Q: The target is a ferrochelatase from an unclassified Bacteroidota organism.

Target sequence: MKGVLLVNMGGPESPEEVKEFLKRMFLDKHIIAAPIFVRKFLSFYISTTRFKKSWARYQKIGGTPIKKITKIQTNELQCKVANNYIVKYAYSYSKPFIADALIDFVKEEINDISVIPLYPQRSITTTDSVIYDIEKEKKQFPKLKINVIAEFYQNSLYVKYWKDAIDSHIIENNVHKPLLLFSAHSIPKSFIKKGDTYQKAIEESAKLISESCNLSYKVSYQSGMNPKTWLGPDTKDLIRELASKSINEIVIIPISFISENLETLYDIDQFIVPEANKLNSKMKVSRVQIPVVNETFIQLLQNLIDQK

Starting minibinder sequence: DDDDDDDDDAEIAKEAIDQGKAALKKDDDLTAAIIFAVDYVVDNAKNPPTAFRAFLTLLAKYLKKDDDDDDDD

All structures and binding outcomes here are computed predictions, and none has been measured.

With binder replacements T31M, D39I and D43Q in helix 2, does the design hold onto the target as well as before?

A: No, its predicted hold is far weaker. Originally, binder T31 rests against target M25 and F26, D39 lies against target P188 and hydrogen-bonds to S190, and binder D43 grazes that serine. Isoleucine cannot make the hydrogen bond, but the variant has no reliable placement, so the cause is uncertain.

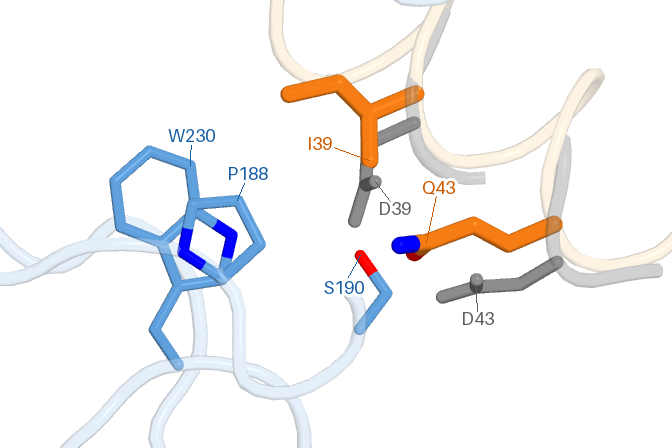
D39I and D43Q overlaid on the earlier pose near target P188, S190 and W230, with old side chains gray, new ones orange and target residues blue. The close-ups each come from a single predicted structure, whose polar contacts are dashed; the text goes by what most predictions agree on, which may be fewer bonds.

Q: Is a design with A33D, F52Y and D66Q better, worse or tied?

A: Much worse, as predicted, with no dependable pose. Binder A33 in helix 2 skims target M225. In helix 3, F52 covers target A34, P35, F37 and V38, while D66 pairs with target R50. Adding polarity beside greasy surfaces or removing the salt bridge could each hurt.

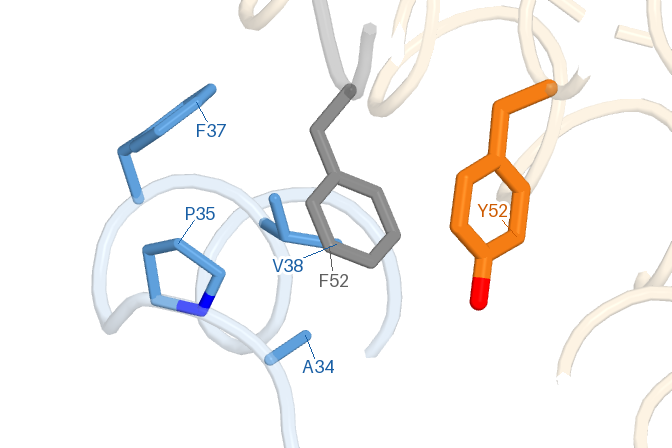
F52Y overlaid on the earlier pose beside target A34, P35, F37 and V38.

Q: How would K26R, P49T and R53W change engagement with the target?

A: They greatly weaken predicted engagement. In binder helix 1, K26 brushes target G224, whereas arginine hydrogen-bonds to the target M225 backbone. In helix 3, position 49 still grazes target F37 and position 53 still leans on it. These contacts don't explain the drop.

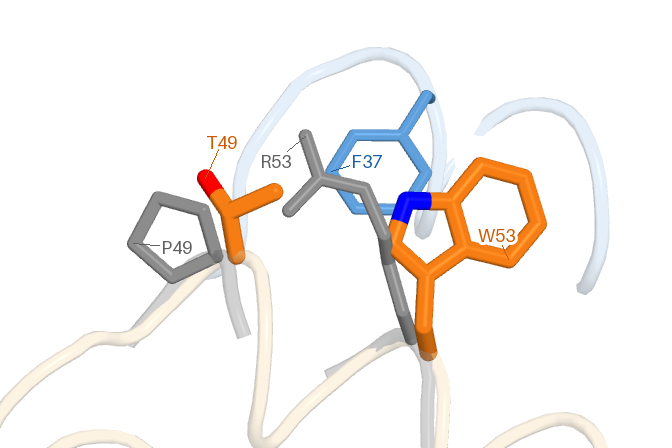
R53W and P49T beside target F37.

Q: How does K14Q rate as a modification?

A: Neutral, most likely. Neither lysine nor glutamine at this helix 1 position keeps contact with the target, and the starting sequence remains the best design so far.

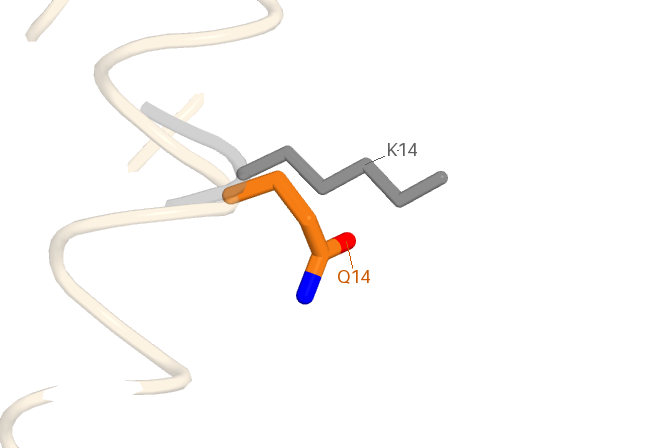
K14Q, with no target residue near enough to draw.

Q: Is binding preserved with L63Y?

A: No, predicted binding is sharply reduced. Binder L63 in helix 3 nestles against target Y45 and R50, and its backbone hydrogen-bonds to that arginine. The tyrosine variant cannot be placed reliably, perhaps because the ring is too bulky.

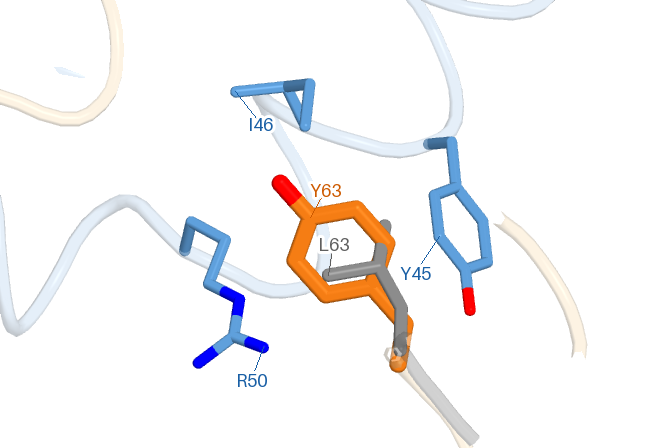
L63Y with target Y45, I46 and R50.

Q: Does a design with T31M, V38I and A60P hold on as well as before?

A: No, it is expected to hold far less well. Binder M31 keeps threonine's partners, target M25 and F26. In helix 2, I38 presses on target I32, A33 and A34, where valine made only light contact. In helix 3, P60 firms up alanine's faint contact with target F41 and Y45. Binder L30 also gains target I46, but binder D66 loses its salt bridge to target R50. No single replacement can be blamed.

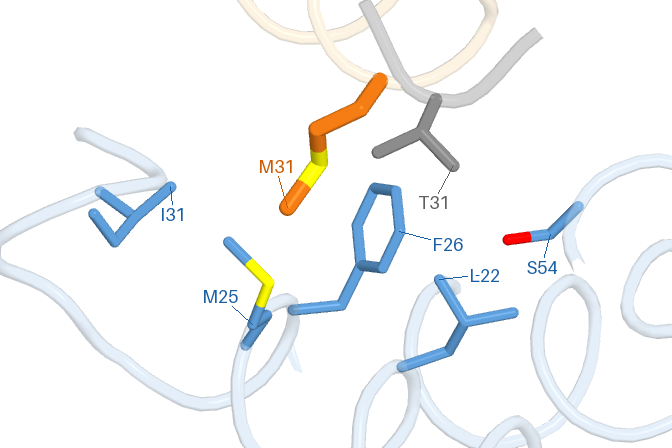
T31M with target L22, M25, F26, I31 and S54.

Q: Better, worse or a tie for D27Y?

A: Better, by prediction. Binder D27 in helix 1 has no lasting target contact, while tyrosine lies against target M225. An aromatic ring suits methionine's flexible, nonpolar side chain, which plausibly explains the gain. This becomes the best design so far.

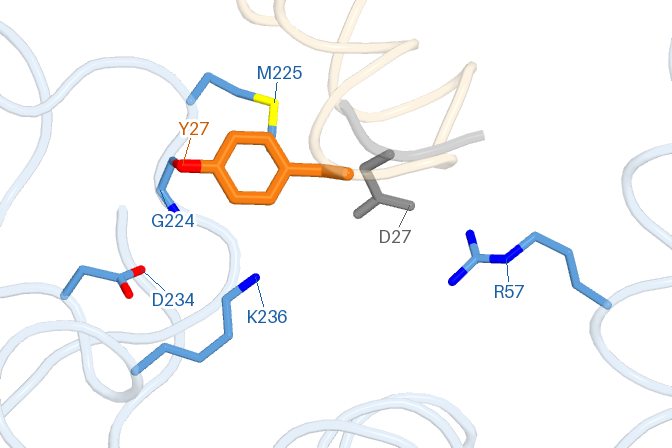
D27Y with target R57, G224, M225, D234 and K236.

Q: How would adding F36T change engagement?

A: It weakens modelled engagement greatly. Binder F36 in helix 2 spans target M225, N226 and W230, but threonine reaches only M225. Binder I35 also loses target I32, and binder D39 its hydrogen bond to target S190. The ring probably helps seat this helix.

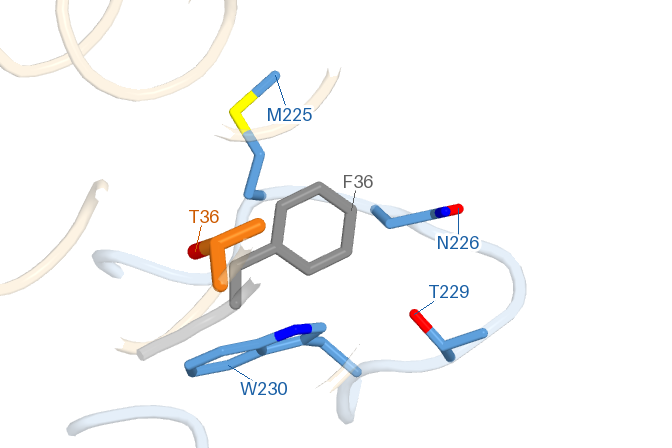
F36T with target M225, N226, T229 and W230.

Q: How does A32G rate?

A: Beneficial, most likely. Binder A32 in helix 2 sits against target M225, while glycine only skims M225 and W230. Binder D29 and I35 also lose their packing against target R57 and I32, respectively, so the contacts don't explain the gain. A32G joins D27Y in the best design so far.

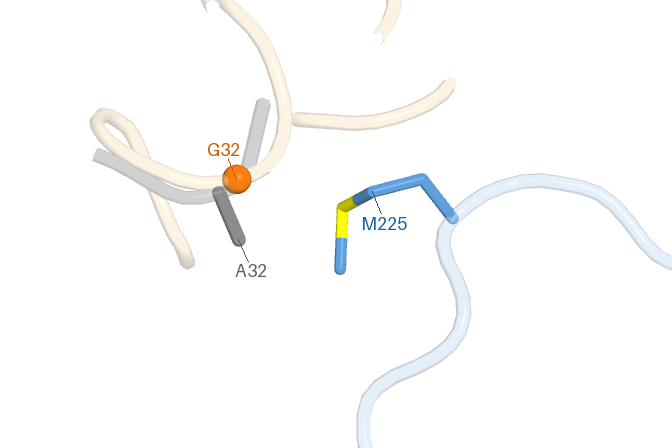
A32G beside target M225.

Q: Is binding preserved with L63F?

A: No, it is predicted to fall steeply. Phenylalanine still meets target Y45 and R50, but the backbone hydrogen bond to R50 disappears. Binder A60 gains one to target Y45, yet binder D39 loses target P188 and S190, binder R53 leaves target F37, and binder D29 nears the like-charged target E263. As with tyrosine, an aromatic ring may push the binder out of position.

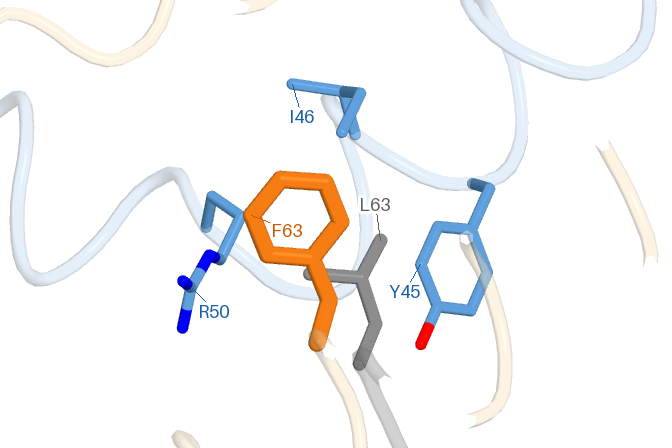
L63F with target Y45, I46 and R50.

Q: Does the F52A design hold on as well as before?

A: No, its computed hold is much weaker. Phenylalanine covers target A34, P35, F37 and V38, whereas alanine just reaches the last two. Binder T31 and I35 lose target M25 and W230, respectively. New helix 1 contacts with target G224, M225 and N226 apparently cannot make up for uncovering that hydrophobic patch.

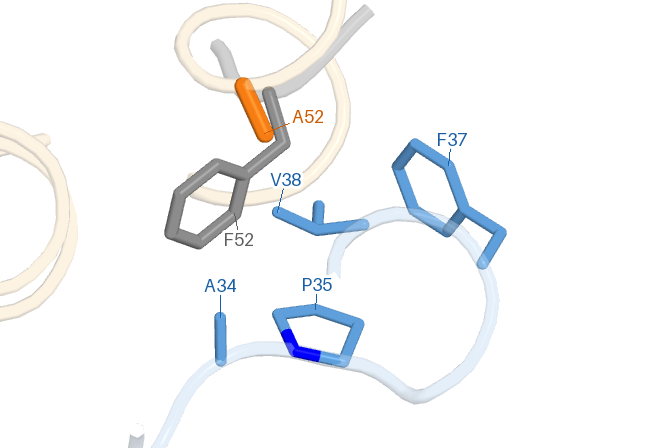
F52A with target A34, P35, F37 and V38.

Q: With A32G now present, is F36T better, worse or tied?

A: Far worse again in the prediction. Threonine keeps target M225 and this time hydrogen-bonds to target W230, but loses the ring's packing against N226 and W230. A small polar group seems a poor substitute for that broad surface.

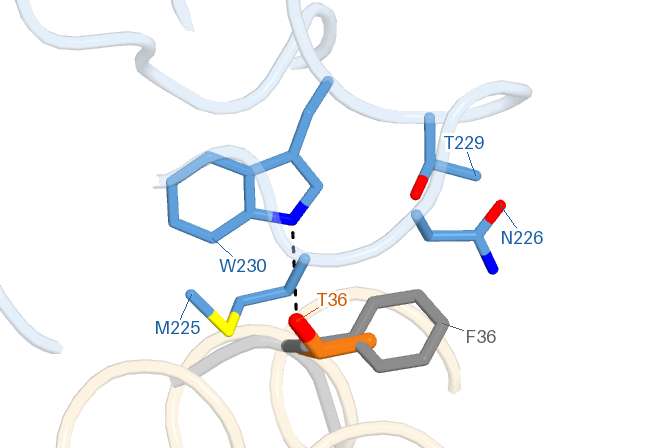
F36T with target M225, N226, T229 and W230.

Q: How would T31M, F55W and A60P change engagement?

A: They strengthen predicted engagement. Binder M31 retains target M25 and F26. In helix 3, W55 reaches target L42, where phenylalanine had no stable contact, and P60 sits more snugly than alanine against target F41 and Y45. Binder I35 gains target P188, binder V38 gains target A34, and binder D67 pairs with target K53.

Fuller hydrophobic coverage may be the reason, but no replacement is isolated. T31M and A60P fared poorly alongside V38I on the starting sequence, so context seems to matter. All three replacements enter the best design so far.

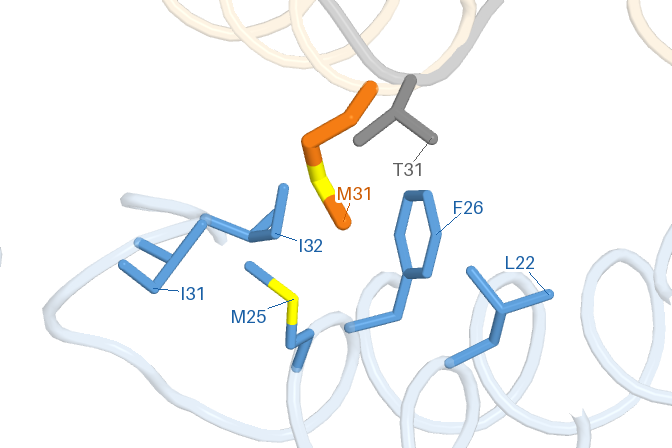
T31M with target L22, M25, F26, I31 and I32.

Q: How do D28Y, A33G and L63F rate together?

A: Very harmful, most likely, and the pose is unresolved. Binder loop residue D28 holds target R57 through a salt bridge and a backbone hydrogen bond, and tyrosine lacks the charge. Binder A33 only grazes target M225. L63F, beside target Y45 and R50, already fared badly alone and might be enough to explain this.

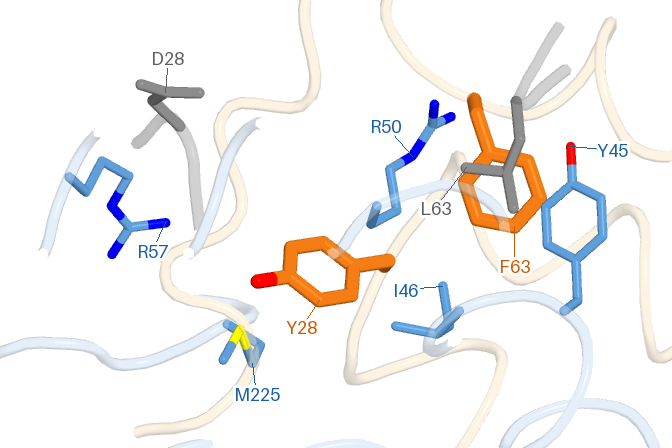
L63F and D28Y with target Y45, I46, R50, R57 and M225.

Q: Is binding preserved with D28W, M31S and L56V?

A: No, expected binding is greatly reduced, with no trustworthy pose. Tryptophan removes the charge facing target R57, and serine offers less surface to target M25 and F26. Valine shortens the helix 3 side chain that meets target F37, V38 and F41. Any of these could contribute.

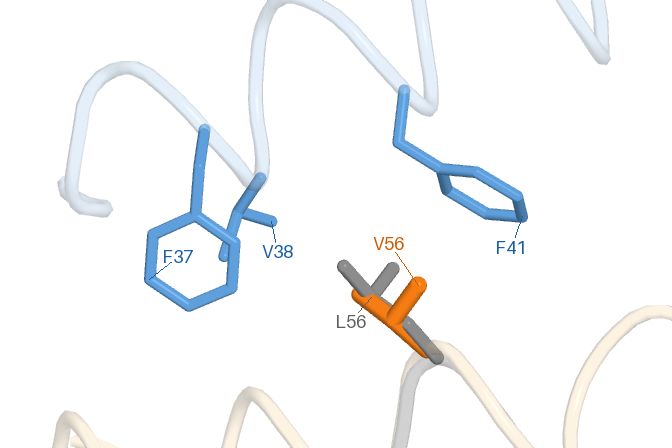
L56V with target F37, V38 and F41.

Q: Does a design with F52W, W55F and L56D hold on as well as before?

A: Yes, about as well, as modelled. Binder W52 keeps target A34, P35 and F37 but loses V38. Binder F55 meets that valine in place of target L42, and binder D56 keeps target F37 and V38 but loses F41.

Binder L59 picks up target F41 and L42, perhaps compensating for an aspartate on this greasy surface. Target K53 trades binder D66 for D28, while binder R53 and P60 lose target F37 and Y45, respectively. These replacements are not carried forward.

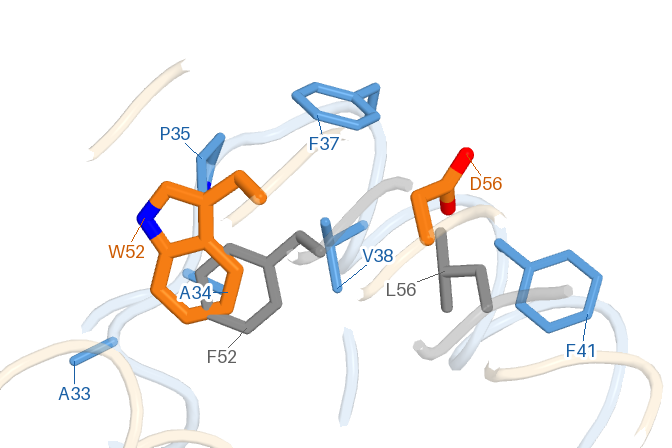
F52W and L56D with target A33, A34, P35, F37, V38 and F41.

Q: Which design is best overall?

A: The one carrying D27Y, T31M, A32G, F55W and A60P, predicted to bind far better than the start, with a confidently modelled interface.

Final sequence: DDDDDDDDDAEIAKEAIDQGKAALKKYDDLMGAIIFAVDYVVDNAKNPPTAFRAWLTLLPKYLKKDDDDDDDD

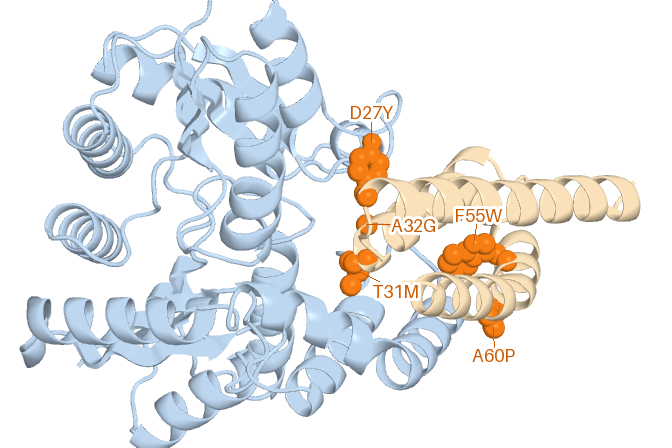
The whole final complex, with the target pale blue, the binder pale orange and side chains that differ from the start as orange spheres.

Q: What does this target want from a binder?

A: The predictions favor broad hydrophobic coverage with acidic residues at its edges. The clearest support is for large nonpolar side chains at binder 36, against target M225, N226 and W230, and at binder 52, against target A34, P35, F37 and V38. Phenylalanine serves at both. They also favor tyrosine at binder 27 beside target M225, glycine at binder 32, and leucine at binder 63 beside target Y45 and R50.

Binder M31, W55 and P60 are favored as a set, covering target M25, F26, F41, L42 and Y45. The best model also keeps binder D28 paired with target R57, binder D39 with target S190, and binder D66 and D67 with target R50 and K53, though none of these aspartates is tested alone.

The predictions argue against shrinking binder 36 or 52, placing an aromatic ring at binder 63, or assuming that an added contact means tighter binding.